The target was a DUF6514 family protein from Eubacteriales.

Target sequence: MQYLYRPNECQMTFQEAGARQVYGIDCYRRDRKDAPPVAQYRDVSIDRGEMDRLADRCNRGQLDPLQLEDVILDAIL

Starting nanobody, numbered sequentially along the chain: QVQLQESGGGLVQAGGSLRLSCAASGSINGLVTWTWYRQAPGKQREWVATMFPLGLTDYASSVEGRFTLSRDNAKNTVYLQMNSLKPEDTAVYYCNLLYRGVHYWGQGTQVTVSS

The two are predicted to dock like this:
């Protein structure tokens, strides 16, 4: 089964400090492009480039989404 | 369930330093977002600083350059190093942890900065 990893983004509102763009990562099934992600992590970083590189590594390695949390944890430890 | 305990508050002279700690108990991993807030008497609670899971940080403009976040994932603990403290930094400081979509709050620690 093949998967596609893509960065996600949203605005977080910090009370009186205003909004910030934050980034995470989604995993989709390639054979179900219209379905919701099978794994999703939001609010991982304020650096889009970090999430782009992570998604790229996951795609090149054909990562199983059951391992996604461990991969993210390895990246932040 | 996750519980948070803040510590390290106290009384300090203006220009001094304090280090706050927030330790999480319970079963968590390092994929968490840590946030500090503060509330002075008669004021609304304000955001101070956030550490994201990949270790990037963001600070309120009023504290940037003076306050520094760090963490020890082995101890499930975040730290707030507060340098060059001013009387306007006087507040109760609250720790927030975001883990798997749930926000957890501590009870706060008092910081008092005297001139």
């Amino acid at each position: 089964m093949q998967y596609l990893y893509r960065p996600n983004e949203c605005q977080m509102t910090f009370q009186e400090a205003g909004a910030r763009q934050v980034y995470g990562i989604d995993c989709y099934r390639r054979d179900r492009k219209d379905a919701p992600p099978v794994a999703q992590y939001r609010d991982v970083s304020i650096d889009r480039g970090e999430m782009d590189r992570l998604a790229d590594r996951c795609n090149r390695g054909q990562l199983d989404p059951l391992q996604l949390e461990d991969v993210i944890l390895d990246a932040i430890l | 369930q996750v519980q948070l305990q803040e510590s390290g508050g106290g009384l300090v002279q203006a220009g001094g330093s304090l280090r706050l700690s927030c330790a999480a108990s319970g079963s968590i991993n390092g994929l968490v977002t840590w946030t500090w807030y503060r509330q002075a008497p008669g004021k609304q609670r304000e955001w101070v600083a956030t550490m994201f899971p990949l270790g990037l940080t963001d600070y309120a403009s009023s504290v940037e350059g003076r306050f520094t976040l760090s963490r020890d994932n082995a101890k499930n603990t975040v730290y707030l190093q507060m340098n060059s403290l001013k009387p306007e930094d006087t507040a109760v400081y609250y720790c927030n942890l975001l883990y798997r979509g749930v926000h957890y709050w501590g009870q706060g620690t008092q910081v008092t900065v005297s001139s």

All structures and binding effects described here were computed, not measured.

The Asp58→Trp variant looked, by prediction, like a worse binder than the starting nanobody, which served as the reference. In CDR2, Asp58 had packed against target Arg20 and formed a salt bridge with it. Tryptophan could not supply that negative charge, and the design yielded no reliable pose.

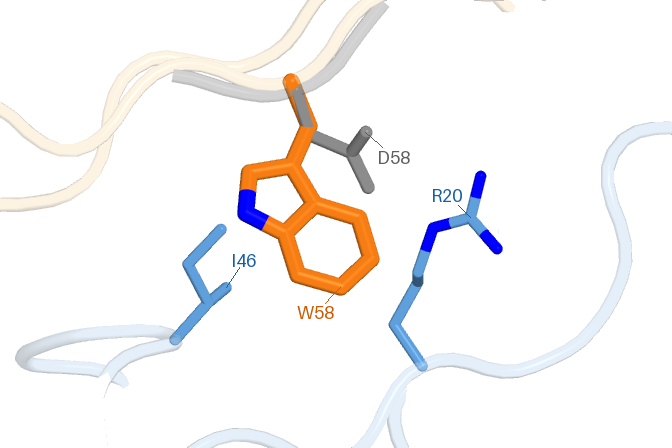
Asp58→Trp overlaid on the earlier pose near target Arg20 and Ile46, with the old side chain gray, the new one orange and target residues blue. Only one of the repeated predictions is pictured each time, with dashes for its possible hydrogen bonds; the text counts only contacts that most of the models share.

Pro53→Phe appeared detrimental to predicted binding. This CDR2 proline had rested against target Val44. A bulky aromatic ring may have fitted poorly there, but the variant could not be placed with confidence, so the cause remained uncertain.

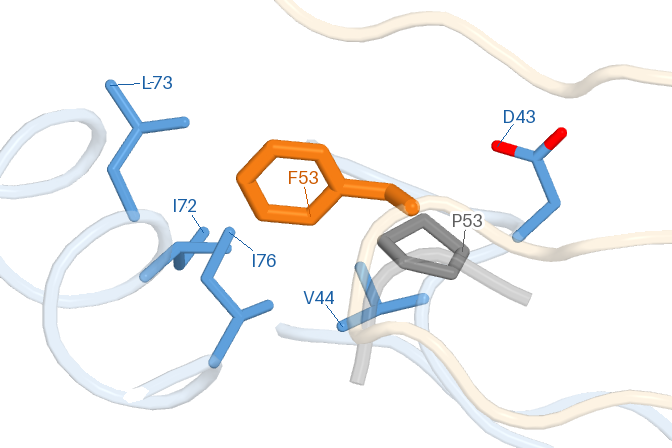
Pro53→Phe with target Asp43, Val44 and Ile76.

In the modelled complex, the Asp58→Lys variant bound less favorably than the reference. No dependable pose emerged, although reversing the charge beside target Arg20 would be expected to turn attraction into repulsion.

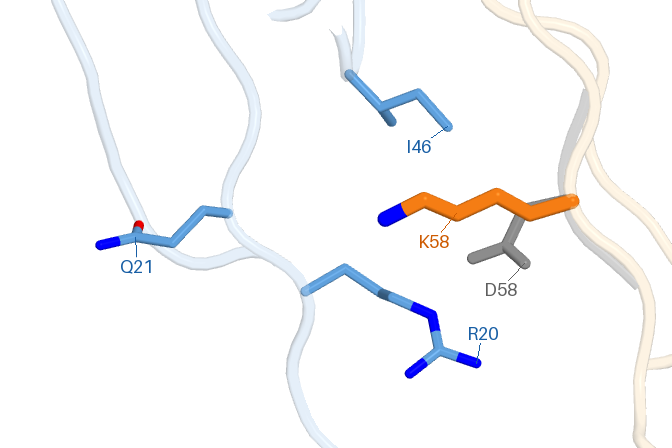
Asp58→Lys overlaid on the earlier pose near target Arg20, Gln21 and Ile46.

The Leu56→Ser/Tyr59→Arg variant outperformed the reference in predicted binding. In CDR2, Leu56 had packed against target Ile46, Asp47 and Glu50. The smaller serine still touched Ile46 and formed hydrogen bonds to its backbone and to target Ser45, plausibly suiting this partly polar surface. Arg59 only grazed target Arg20, where tyrosine had made no lasting contact, and binder Leu54 lost contact with target Met51. Neither substitution could be credited alone, and both were carried into the new reference.

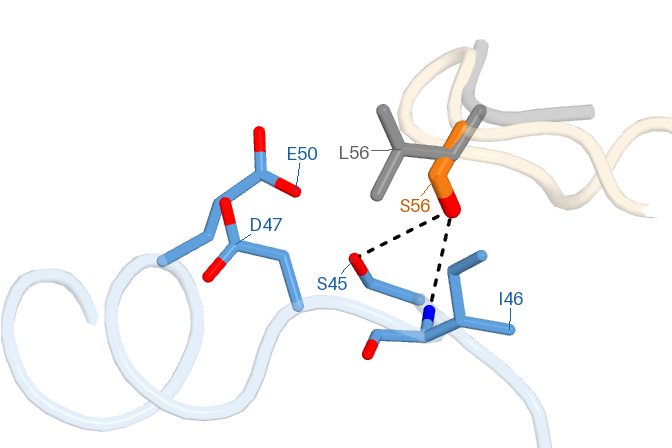
Leu56→Ser with target Ser45, Ile46, Asp47 and Glu50.

Pro53→Lys was predicted to leave binding about unchanged. Lysine kept the packing on target Val44, extended it to Asp43, and hydrogen-bonded to the target backbone at Arg42, Asp43 and Val44. Binder Phe52 also reached target Asp43, but binder Ser56 lost its bond to target Ser45. The extra contacts brought no clear gain, and proline was retained.

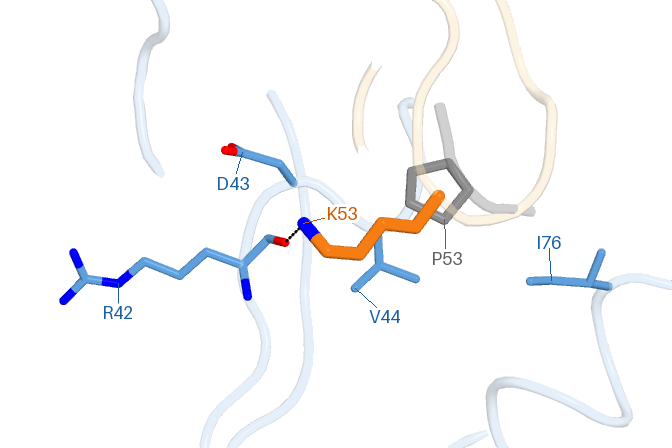
Pro53→Lys with target Arg42, Asp43 and Val44.

The Leu31→Ile/Phe52→Tyr variant looked like a worse binder than the reference in the predictions. In CDR1, Ile31 stayed against target Tyr41 and Ile72, added Leu73, and exchanged packing on Glu69 for a backbone hydrogen bond. In CDR2, Tyr52 kept the phenylalanine's contacts with target Met12, Val22 and Ile46 and also touched Asp43, Val44 and Ser45. Framework Gln44 gained a hydrogen bond to target Gln15. These contacts did not explain the decline, though burying the tyrosine hydroxyl may have been costly.

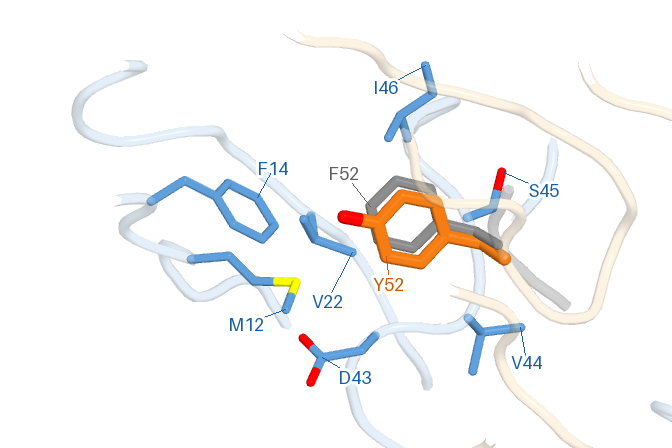
Phe52→Tyr with target Met12, Val22 and Asp43 through Ile46.

Gly30→Leu appeared beneficial to computed binding. Lacking a side chain, this CDR1 glycine had only brushed target Leu73 and Ile76. Leucine packed against Ile76 and Leu77, probably covering exposed hydrophobic surface at the target's C-terminus. This design became the reference.

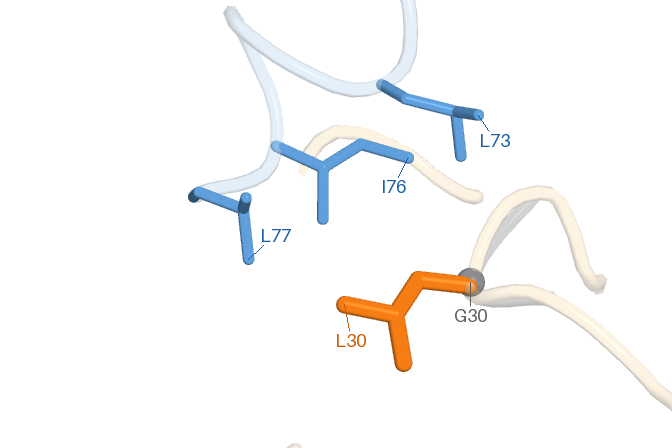
Gly30→Leu with target Leu73, Ile76 and Leu77.

When modelled with the target, the Thr50→Leu/Leu54→Lys variant bound far less favorably than the reference. In CDR2, Leu50 packed on target Phe14, which threonine had scarcely reached. Leu54 had lain against target Val44, Ser45, Glu50, Ala75 and Ile76, with a backbone-to-backbone hydrogen bond to Val44. Lysine kept only Glu50 and Ile76, forming a salt bridge with the former. Binder Leu30 also lost target Ile76, and binder Ser56 lost target Ile46. The new ion pair apparently could not repay the lost packing, although the two substitutions were not separated.

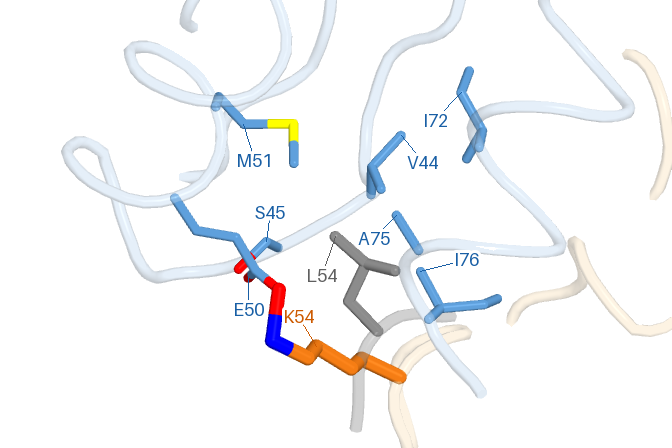
Leu54→Lys with target Val44, Glu50, Ala75 and Ile76.

The Phe52→Gly variant fell far short of the reference in predicted binding. The ring had contacted target Met12, Val22, Asp43 and Ile46, whereas glycine only skimmed Val44 and Ile46. Binder Trp47 lost target Phe14, and binder Leu54 lost target Ser45 and its backbone bond to Val44. New contacts from binder Leu31, Pro53 and Ser56 did not compensate, suggesting that the ring both filled a hydrophobic site and positioned its neighbors.

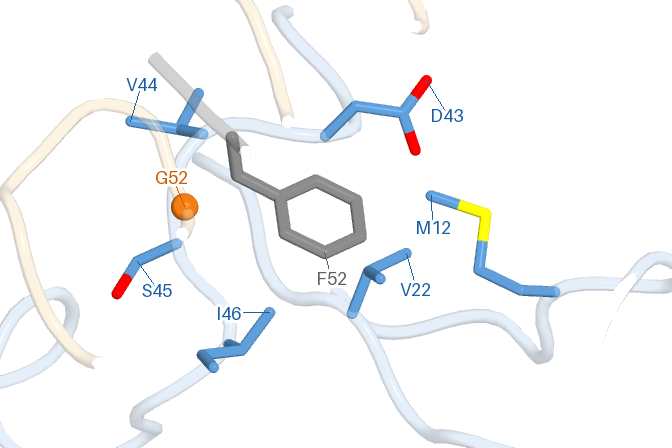
Phe52→Gly with target Met12, Val22, Asp43, Val44 and Ile46.

Asn29→Tyr/Ser56→Asp was predicted to make the nanobody a much poorer binder. In CDR1, Asn29 had packed on target Leu73, but tyrosine found no stable partner, and binder Leu30 shifted from target Ile76 to Leu73. Asp56 preserved the serine's interactions with target Ile46 and added packing and a hydrogen bond with Ser45. It also brought negative charge near target Asp47 and Glu50, so either repulsion or the CDR1 rearrangement could have been responsible.

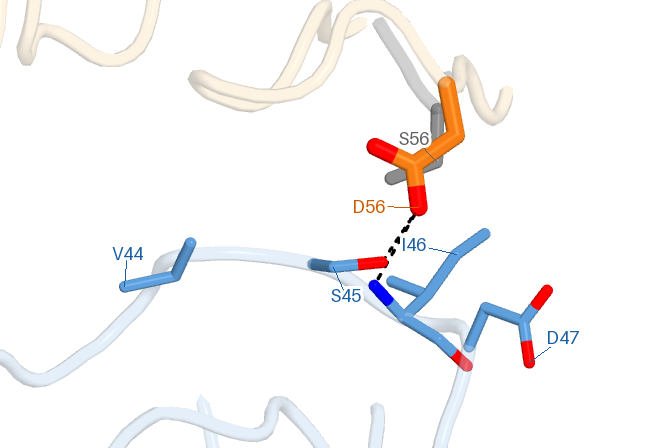
Ser56→Asp with target Ser45, Ile46 and Asp47.

The Leu54→Tyr/Ser56→Phe variant looked, computationally, like a far worse binder than the reference. Tyr54 retained most of the leucine's packing and reached target Met51, but lost Ser45 and the backbone bond to Val44. Phe56 lay against target Ser45, Ile46 and Asp47 without the serine's hydrogen bond. Together, the two rings probably kept CDR2 from seating closely against the target backbone.

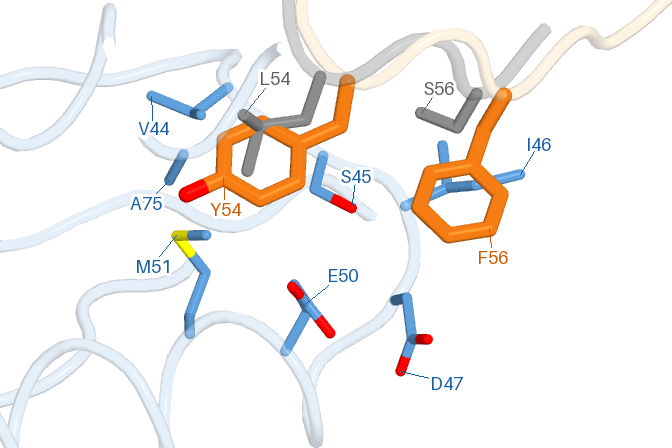
Leu54→Tyr/Ser56→Phe with target Val44 through Asp47, Glu50 and Met51.

Leu31→Ile/Pro53→Lys appeared beneficial to predicted binding. Ile31 kept the leucine's contacts with target Tyr41, Ile72 and Ile76 and added Glu69 and Leu73. Lys53 packed on target Asp43 as well as Val44 and hydrogen-bonded to the backbone of Arg42 and Val44, while binder Leu54 lost target Ser45. Lys53 alone had been neutral before Leu30 was introduced, so the gain may have depended on Ile31 or on the combination. Both substitutions entered the reference.

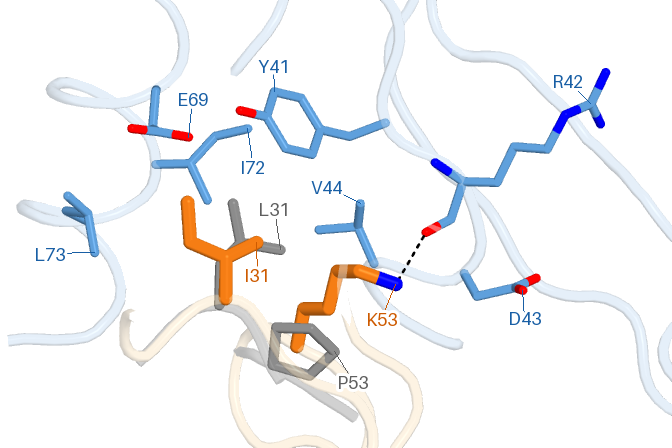
Leu31→Ile/Pro53→Lys with target Tyr41 through Val44, Glu69, Ile72 and Leu73.

In the calculations, the Phe52→Ile/Leu54→Trp variant bound much less favorably than the reference. It replaced the ring lying on target Met12 and Val22 and enlarged the side chain lodged among target Val44, Ala75 and Ile76. No trustworthy pose was obtained, but the result suggested that hydrophobicity without the matching shape was insufficient.

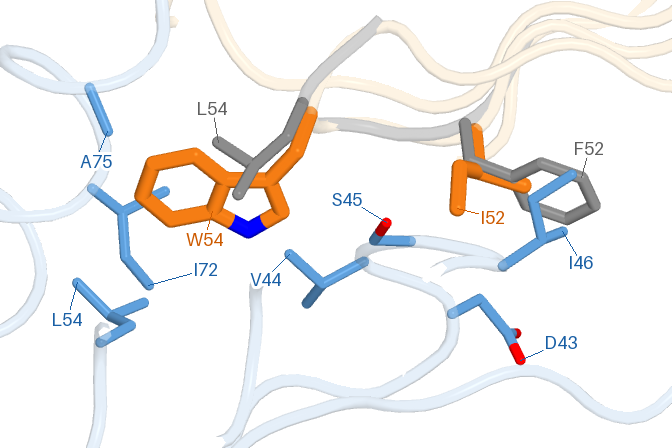
Phe52→Ile/Leu54→Trp overlaid on the earlier pose near target Asp43 through Ile46, Ile72 and Ala75.

The Ser56→Leu/Arg100→Ser variant roughly paralleled the reference in computed binding. Leu56 gave up the hydrogen bond to the backbone of target Ile46 and packed on Ile46 and Asp47. In CDR3, Ser100 lost the arginine's salt bridge to target Glu69 and made no steady contact. Neither polar interaction seemed essential, though opposing effects could have cancelled. The reference was kept.

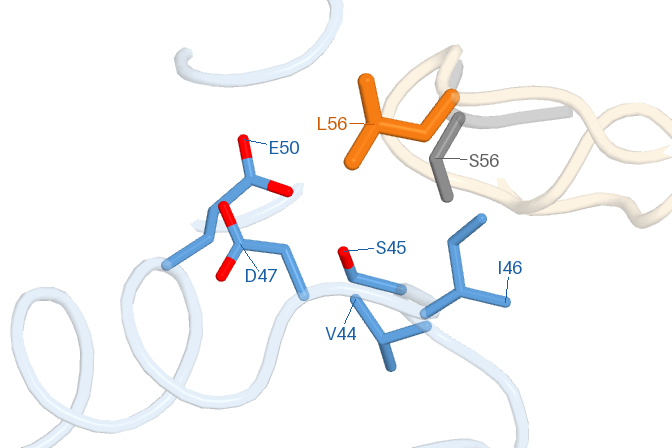
Ser56→Leu with target Ser45, Ile46 and Asp47.

Ile31→Leu/Lys53→Asp was predicted to leave the nanobody a far poorer binder. Leu31 touched the same target residues as isoleucine. Asp53 still bonded backbone to backbone with the target, but lost the hydrogen bond to target Arg42 and the packing on Asp43. A carboxylate beside target Asp43 was the likelier cause, although it was not tested alone.

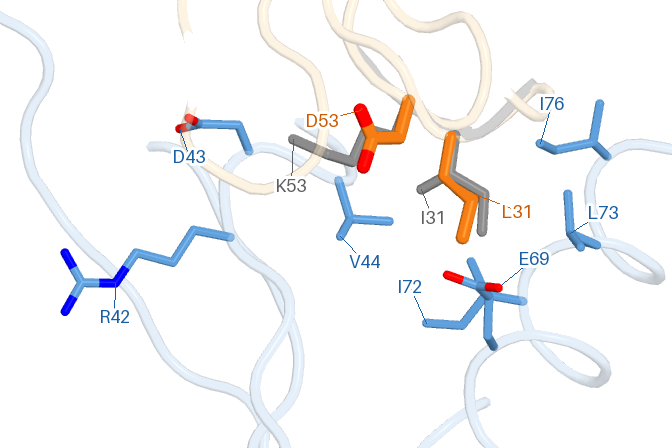
Ile31→Leu/Lys53→Asp with target Arg42, Asp43, Val44, Ile72 and Leu73.

The Ser56→Thr/Arg59→Tyr variant looked like a worse binder than the reference when modelled. Thr56 retained the serine's interactions with target Ile46 and added a hydrogen bond to Ser45. Tyr59, like arginine, made only glancing contact with target Arg20. The contacts offered no explanation for the decline.

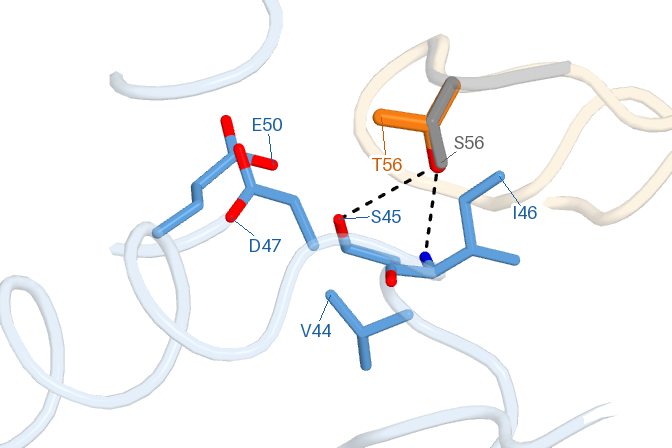
Ser56→Thr with target Ser45, Ile46 and Asp47.

Asp58→Gly appeared detrimental to computed binding. The salt bridge and packing with target Arg20 disappeared, and nothing replaced them. Because glycine added neither bulk nor positive charge, the decline shared with tryptophan and lysine pointed to the value of the aspartate itself.

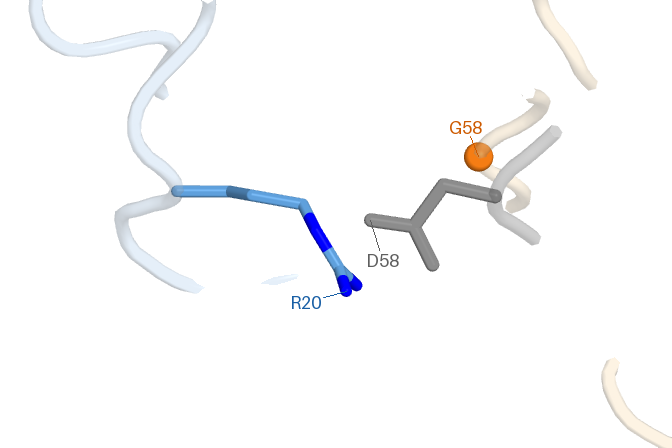
Asp58→Gly with target Arg20.

The best design overall carried Gly30→Leu/Leu31→Ile/Pro53→Lys/Leu56→Ser/Tyr59→Arg. It was predicted to bind far better than the starting nanobody, with a confidently modelled interface.

Final sequence: QVQLQESGGGLVQAGGSLRLSCAASGSINLIVTWTWYRQAPGKQREWVATMFKLGSTDRASSVEGRFTLSRDNAKNTVYLQMNSLKPEDTAVYYCNLLYRGVHYWGQGTQVTVSS

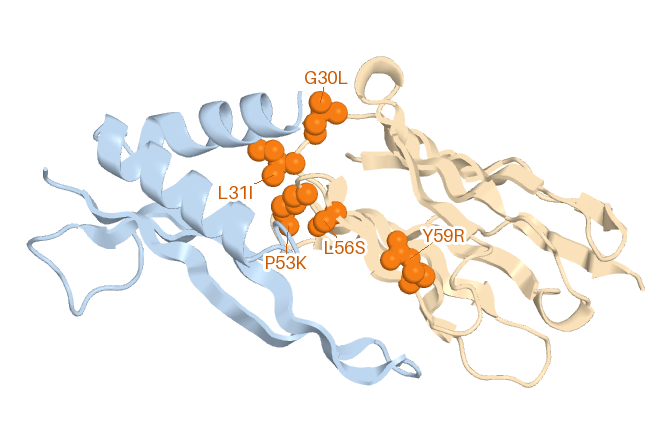
The final complex, with the target pale blue, the binder pale orange and side chains differing from the start as orange spheres.

The predictions favored a binder anchored by closely fitting hydrophobic side chains. These were Phe52 against target Met12, Val22 and Ile46, Leu54 among target Val44, Ala75 and Ile76, and the aliphatic Leu30 and Ile31 on the target's C-terminal helix and tail. Framework Trp47, never varied, covered target Phe14 and Ala17. Around this core, the preferred design had an acidic Asp58 facing target Arg20, and Lys53 and Leu54 hydrogen-bonded to the target backbone between Arg42 and Val44. It also had a small polar Ser56 against target Ile46, although leucine was tolerated there in one combination, as was losing the salt bridge from binder Arg100 to target Glu69.

The predictions disfavored removing the binder's Phe52 ring, replacing Asp58 or putting phenylalanine at position 53. Designs with lysine or an aromatic residue at binder position 54, or aspartate at 53 or 56 near the target's acidic residues, also fared much worse, though each contained a second substitution. Additional contacts alone were no assurance of better predicted binding.